Biochemist: How does a nanobody grip a site that mixes greasy side chains, charges and exposed backbone? That is the problem posed by this DUF3888 domain-containing protein from Bacillales.

The target sequence is: MKKIIIFVLTTLLFSQPVHATESKTECDLMKRAFIEAMLDKIGNAVRINGTNRLWYRGVEEILDVSRPDPRKLTHFNVTIRVQTFAGPHNPPYALETMTIKLPEGEVINYNIKWLKP

The starting nanobody is: QVQLVESGGGLVQAGGSLRLSCAASGNITSNNYLGWYRQTPGSQRELVATIAGFVSASAGNTNYVDSVKGRFTISGDNAKNTVYLQMSSLKPEDTAVYYCNLMQFYLSRGYVESYWGQGTQVTVSS

Folding the sequences together gives this model.
Amino acid sequence: MKKIIIFVLTTLLFSQPVHATESKTECDLMKRAFIEAMLDKIGNAVRINGTNRLWYRGVEEILDVSRPDPRKLTHFNVTIRVQTFAGPHNPPYALETMTIKLPEGEVINYNIKWLKP
Amino acid sequence: QVQLVESGGGLVQAGGSLRLSCAASGNITSNNYLGWYRQTPGSQRELVATIAGFVSASAGNTNYVDSVKGRFTISGDNAKNTVYLQMSSLKPEDTAVYYCNLMQFYLSRGYVESYWGQGTQVTVSS
């Protein structure tokens, strides 16, 4: 009887989720990989829906990822923000925030915040 | 990947001269823009001079902040992938860490990659 109880407790202790620490580093890499896969959609959104200005690589932000219909496991709204500028080293800068519907690729919201010089 | 290495900083008397160098290596494309920035403790990094590519200086391809016009000259050497900042008539106010920046433009894709060097200290004594 004592050996059976000890075995059950050991099994329960090993069932704890382990990915909290690993998930931060892996999550950062997944975010960067996702942005790399999205470059054409981001660029088209800035060109068509936004200012049509150049935007900086490496400082893109994923602000939100949601499932607008929880019954559709393959459909997402992704909100991404980039910084744009008028020319090399030239203000005014802007933050351009886009919401892209996946997998369709439609831009369903776009906002521009101009930064003070 | 692009790496930038600044050199040529140091201590100099007011009125003196220094030449900073920024050697670029790695996958450098043909559509780029170079600049020198400087920063003092507690302040934001400020633009000093820019040049469109690793080319000889001209009025059409360079720009300077007003406080250094006539005293500083930015220039490039395409064969060495190097840009220079020739500083003359130095003032104590020019004391700062000087940083090189390279921007690579991907115009068909609509984005820019930006790279920085480690910085080189310039100290101008009274």
């Amino acid at each position: 009887m004592k050996k059976i109880i000890i075995f059950v407790l050991t099994t329960l202790l090993f069932s704890q989720p382990v990915h909290a620490t690993e998930s931060k580093t892996e999550c950062d890499l997944m975010k960067r990989a996702f942005i790399e896969a999205m470059l054409d959609k981001i660029g088209n959104a800035v060109r068509i829906n936004g200012t049509n200005r150049l935007w900086y690589r490496g400082v893109e932000e994923i602000l939100d990822v949601s499932r607008p219909d929880p019954r559709k496991l393959t459909h997402f709204n992704v909100t991404i923000r980039v910084q744009t500028f008028a020319g090399p080293h030239n203000p005014p800068y802007a933050l351009e925030t886009m919401t892209i519907k996946l997998p369709e690729g439609e831009v369903i919201n776009y906002n521009i915040k101009w930064l003070k010089p | 990947q692009v790496q930038l290495v600044e050199s040529g900083g140091g201590l100099v008397q007011a009125g003196g001269s220094l030449r900073l160098s920024c050697a670029a290596s790695g996958n450098i494309t043909s559509n780029n823009y170079l600049g020198w920035y400087r920063q003092t403790p507690g302040s934001q990094r400020e633009l000093v001079a820019t040049i469109a590519g690793f080319v000889s200086a001209s009025a059409g391809n360079t720009n300077y902040v007003d406080s250094v016009k006539g005293r500083f000259t930015i220039s490039g050497d395409n064969a060495k992938n190097t840009v220079y900042l020739q500083m003359s008539s130095l003032k104590p106010e020019d004391t700062a860490v000087y940083y090189c920046n390279l921007m690579q433009f991907y115009l068909s894709r609509g984005y820019v990659e930006s790279y920085w060097g480690q910085g080189t200290q310039v100290t101008v004594s009274s």

Structural biologist: Every structure and binding effect here is computed, and none is measured. Numbering runs sequentially along each chain, without an antibody scheme. The nanobody's CDR3 pairs backbone to backbone with target W55 and R57 and covers L54 and F85, while its framework Y37 and CDR2 T50 meet target H89.

Biochemist: Take M103F with V112W, both in CDR3. Binder M103 lies against target Y56, F85, P88 and H89, and V112 touches L54 and F85 while pairing with the W55 and R57 backbone.

Structural biologist: This mutant is predicted to impair binding severely, and no reliable complex emerges. The larger rings may overcrowd the interface, though either edit could be responsible.

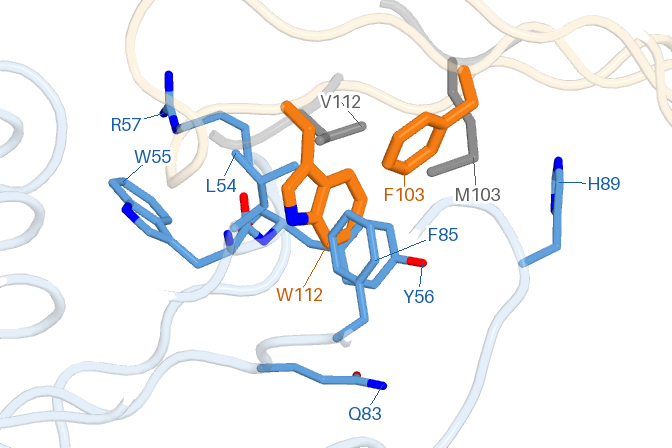
Binder edits M103F and V112W are overlaid on the earlier pose near target L54, Y56, F85 and H89, with old side chains gray, new ones orange and target residues blue. The close-ups each come from a single predicted structure, whose polar contacts are dashed; the discussion ignores those that don't recur across predictions.

Biochemist: What about E113D? That CDR3 glutamate rests against target R57.

Structural biologist: The predicted effect is positive, making this the running best. D113 forms a salt bridge with R57, and binder G110 and Y111 gain hydrogen bonds to W55 and R57, respectively. The shorter side chain probably places its charge better.

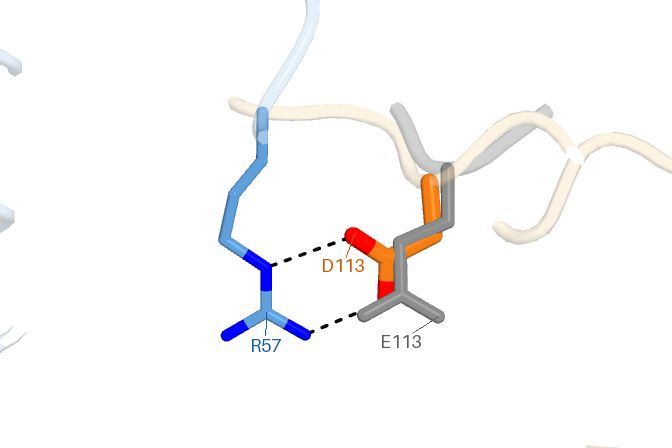
Binder edit E113D is shown with target R57.

Biochemist: Now add M103E and G110S. The methionine fills the space by target Y56, F85, P88 and H89, and the CDR3 glycine bonds to W55 through its backbone.

Structural biologist: Together they are predicted to strengthen binding greatly, and both join the running best. E103 hydrogen-bonds to Y56 and the H89 backbone while still touching F85. S110 keeps the backbone pairing and bonds to W55 through its side chain. Binder L107 leaves L54, and Y111 loses its R57 hydrogen bond. The new polar contacts plausibly outweigh those losses, but the credit cannot be divided.

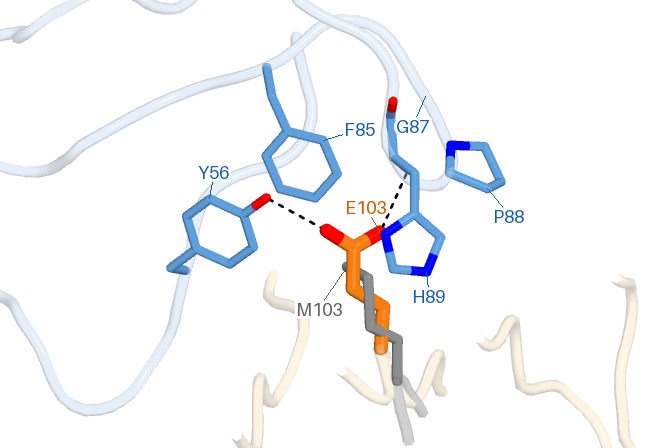
Binder edit M103E is shown among target Y56, F85, P88 and H89.

Biochemist: And S110G with D113Q? The serine bonds to target W55, and the aspartate pairs with R57.

Structural biologist: The predicted effect is strongly negative. G110 retains only the backbone pairing, and neutral Q113 hardly reaches R57. Binder F105 and L107 pick up contacts with F85 and L54, apparently too little to replace the lost polar bonds.

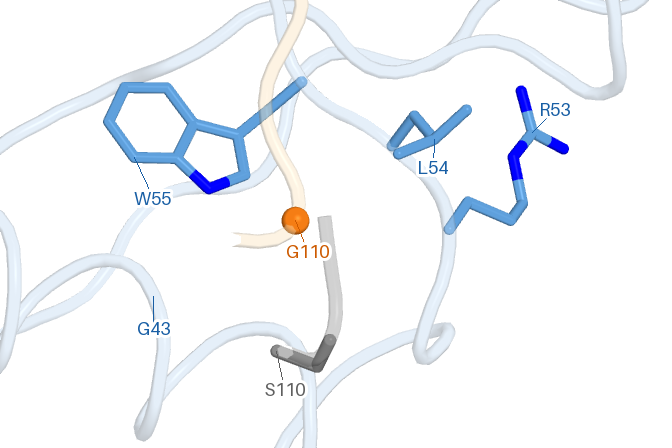
Binder edit S110G is shown near target R53, L54 and W55.

Biochemist: Consider G35N and S114Q. In CDR1, the backbone of G35 bonds to target H89, and in CDR3, S114 touches Y56.

Structural biologist: These edits are predicted to weaken binding substantially. Q114 still touches Y56, and N35 and E103 both hydrogen-bond to H89, but binder Y33, T50 and N101 lose their contacts with that histidine. The added side chain at 35 may disturb its seating, although Q114 could contribute.

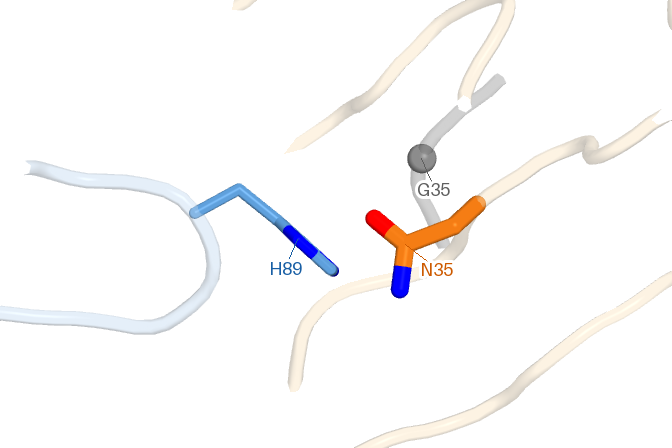
Binder edit G35N is shown beside target H89.

Biochemist: What does F105A do? This CDR3 ring leans on target L54 and P88.

Structural biologist: Predicted binding is essentially unchanged, and the running best keeps F105. Alanine makes no lasting contact with the target, which suggests that the ring contributes little.

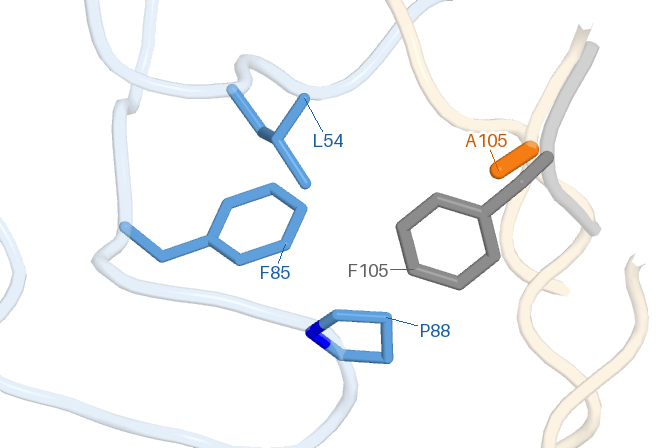
Binder edit F105A is shown with target L54, F85 and P88.

Biochemist: How about D113E, at the salt bridge to target R57?

Structural biologist: It is predicted to impair binding sharply, leaving no dependable pose. The charge is the same, so length seems to matter. The starting design did dock with glutamate here, however, and the contacts do not explain the size of this drop.

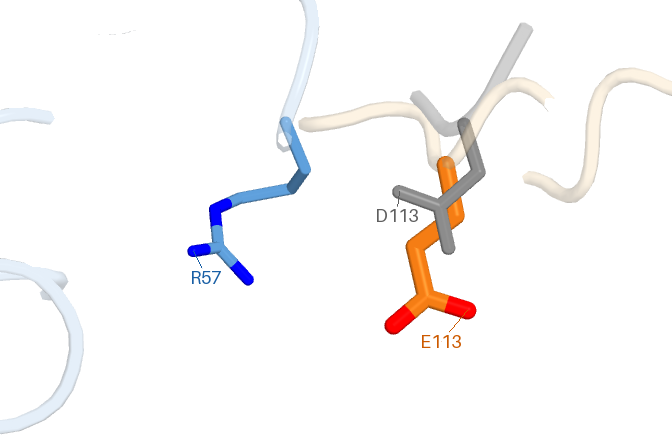
Binder edit D113E is shown next to target R57.

Biochemist: Take E103I with V112D. E103 bonds to target Y56 and H89, while V112 nestles against L54, Y56 and F85.

Structural biologist: The predicted effect is again strongly negative, with no trustworthy complex. Isoleucine cannot make the glutamate's hydrogen bonds, and aspartate brings charge to a greasy patch. Either might be enough.

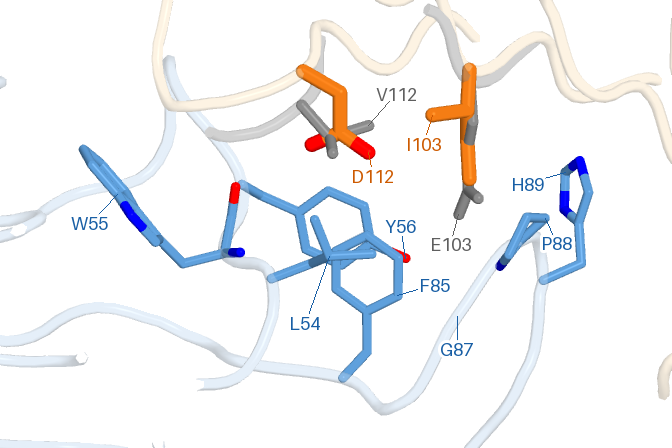
Binder edits E103I and V112D are overlaid on the earlier pose near target L54, Y56, F85 and H89.

Biochemist: And G35R with S114G, where the old residues meet target H89 and Y56, respectively?

Structural biologist: Here the pair is predicted to weaken binding greatly, and the placement becomes uncertain. Arginine may not fit beside H89, while glycine removes the side chain that touched Y56 and could loosen CDR3.

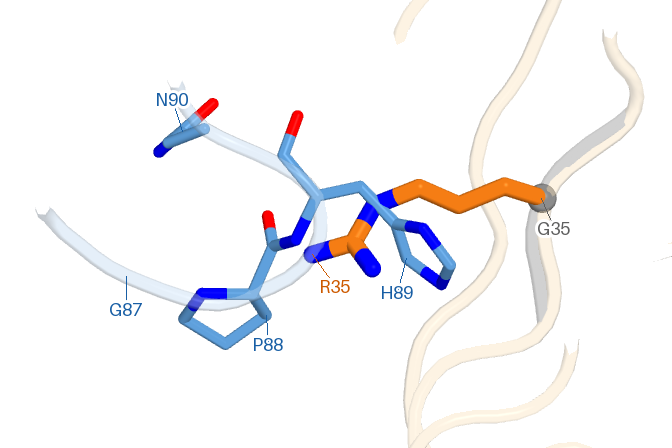
Binder edit G35R is overlaid on the earlier pose near target P88, H89 and N90.

Biochemist: What of E103N and D113Y? One acid bonds to target Y56 and H89, the other to R57.

Structural biologist: Replacing both is predicted to impair binding heavily, and no convincing pose results. Asparagine may be too short to span the glutamate's partners, and tyrosine cannot form a salt bridge. Their separate costs are unknown.

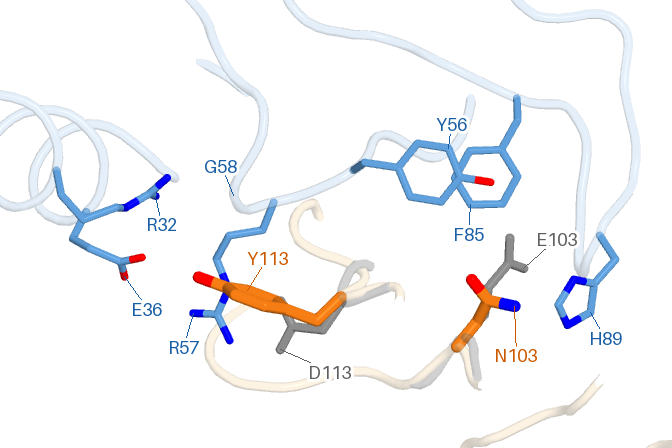
Binder edits E103N and D113Y are overlaid on the earlier pose near target Y56, R57, F85 and H89.

Biochemist: Consider Y33F and N101T. Y33 in CDR1 touches target P88 and bonds to H89 through its backbone, and N101 in CDR3 rests against H89.

Structural biologist: For this mutant, the predicted effect is negative and large. F33 still touches P88 but loses the backbone bond, and T101 only grazes H89. Binder E103 gains a bond to H89, while F105 leaves L54 and P88. The fit around the histidine probably shifts, through either edit or both.

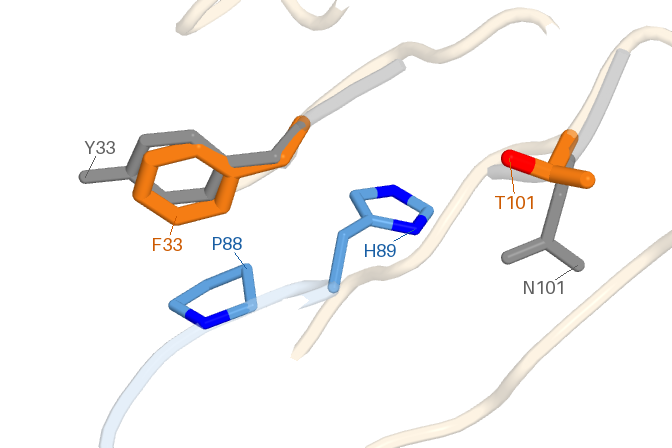
Binder edits Y33F and N101T are shown by target P88 and H89, with the old binder overlaid on the new pose.

Biochemist: What about V112E alone? The valine touches target L54, Y56 and F85, and its backbone pairs with W55 and R57.

Structural biologist: That single edit is predicted to weaken binding drastically, with no reliable complex. Burying a carboxylate against those side chains is likely costly. Together with the tryptophan and aspartate mutants, this suggests a need for something compact and nonpolar.

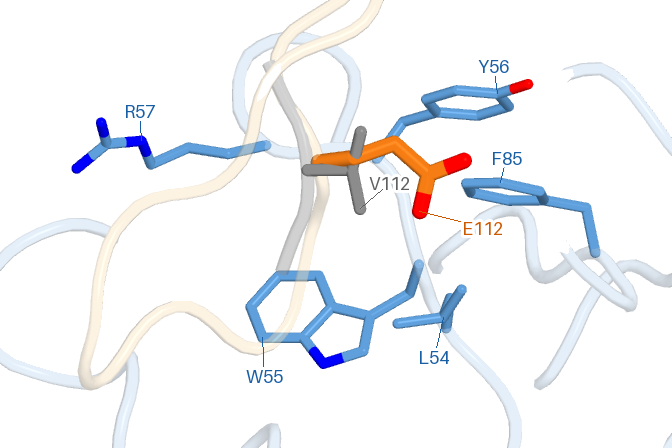
Binder edit V112E is overlaid on the earlier pose among target L54, W55, Y56, R57 and F85.

Biochemist: And L34V with S108G? L34 in CDR1 only brushes target H89, and S108 in CDR3 has no persistent contact.

Structural biologist: This mutant is predicted to improve binding and becomes the running best. V34 is just as marginal, and G108 has no stable partner either, so the contacts do not explain the gain. An effect on loop shape is possible.

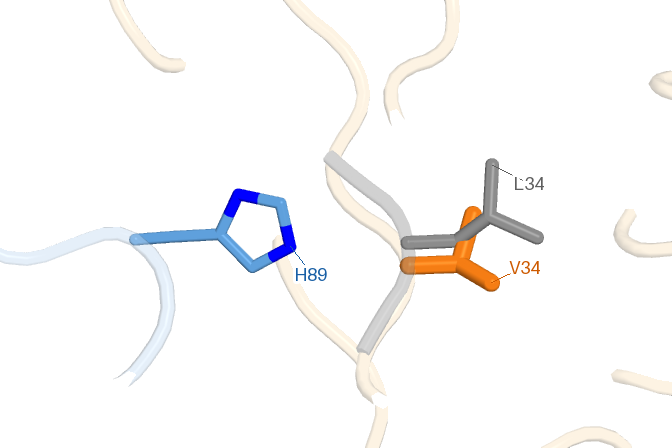
Binder edit L34V is shown near target H89.

Biochemist: Take E103R and Y111H. E103 bonds to target Y56 and H89, and Y111 in CDR3 lies against L39, W55 and R57.

Structural biologist: A large negative effect is predicted, and the complex has no credible pose. Arginine reverses the charge and adds length, while histidine offers a smaller, more polar ring. Both could hurt.

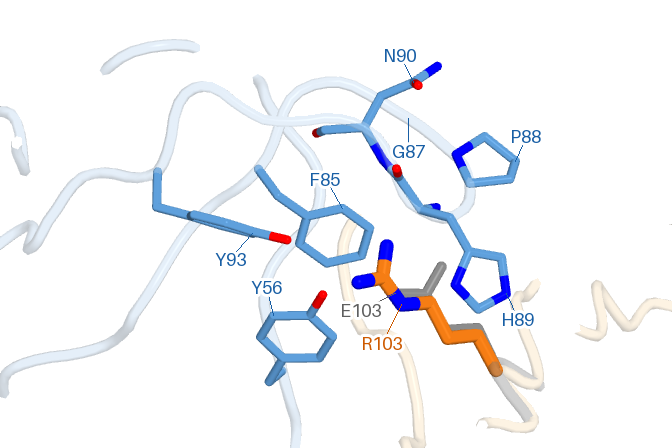
Binder edit E103R is overlaid on the earlier pose near target Y56, F85, P88 and H89.

Biochemist: What does E103L do by itself? The glutamate touches target F85 as well as bonding to Y56 and H89.

Structural biologist: Leucine is predicted to impair binding greatly. It touches P88 and H89 but loses Y56, F85 and the hydrogen bonds. Despite its aromatic surroundings, this position appears to need glutamate's reach and polar tip.

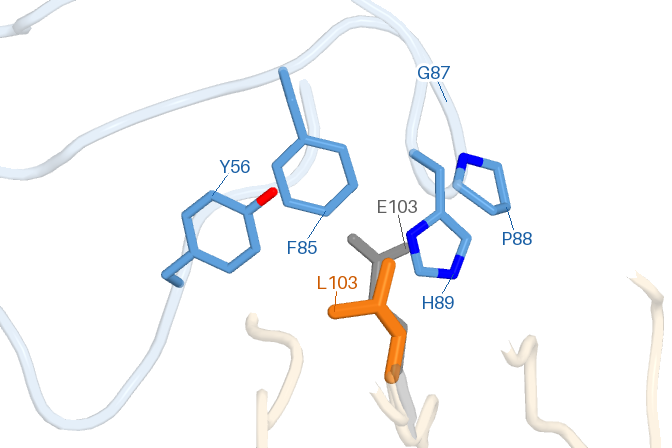
Binder edit E103L is shown among target Y56, F85, P88 and H89.

Biochemist: Which design comes out best overall?

Structural biologist: The one carrying L34V, M103E, S108G, G110S and E113D. Its modelled interface is well defined, and it is predicted to bind far better than the start.

Its sequence is: QVQLVESGGGLVQAGGSLRLSCAASGNITSNNYVGWYRQTPGSQRELVATIAGFVSASAGNTNYVDSVKGRFTISGDNAKNTVYLQMSSLKPEDTAVYYCNLEQFYLGRSYVDSYWGQGTQVTVSS

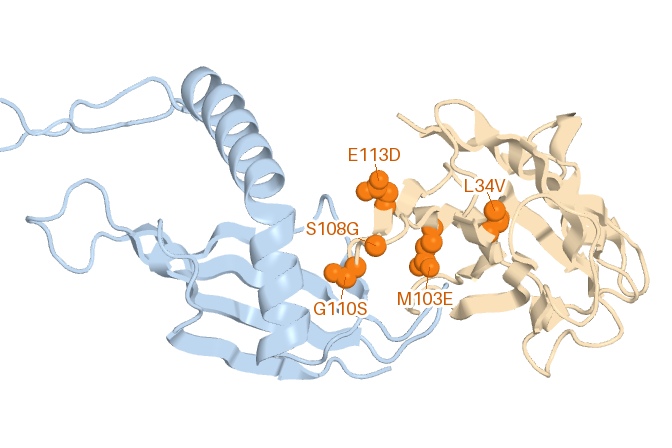
The final complex shows the target in pale blue and the binder in pale orange, with side chains that differ from the start as orange spheres.

Biochemist: So what does this target want from a binder?

Structural biologist: The predictions favor a CDR3 paired with the backbone of target W55 and R57. Single edits support glutamate at binder 103 for Y56 and H89, a compact nonpolar valine at 112 for L54 and F85, and a short aspartate at 113 for R57. Evidence from paired edits favors S110 and Y111 beside W55, S114 beside Y56, and Y33, G35 and N101 around H89, with V34 and G108 helping as a pair. Binder Y37 at H89 and R109, salt-bridged to D40, are untested, and the F105 ring looks dispensable. The predictions argue against leucine at 103, negative charge at 112, a longer acid at 113 and, less certainly, added bulk at 35 or 112.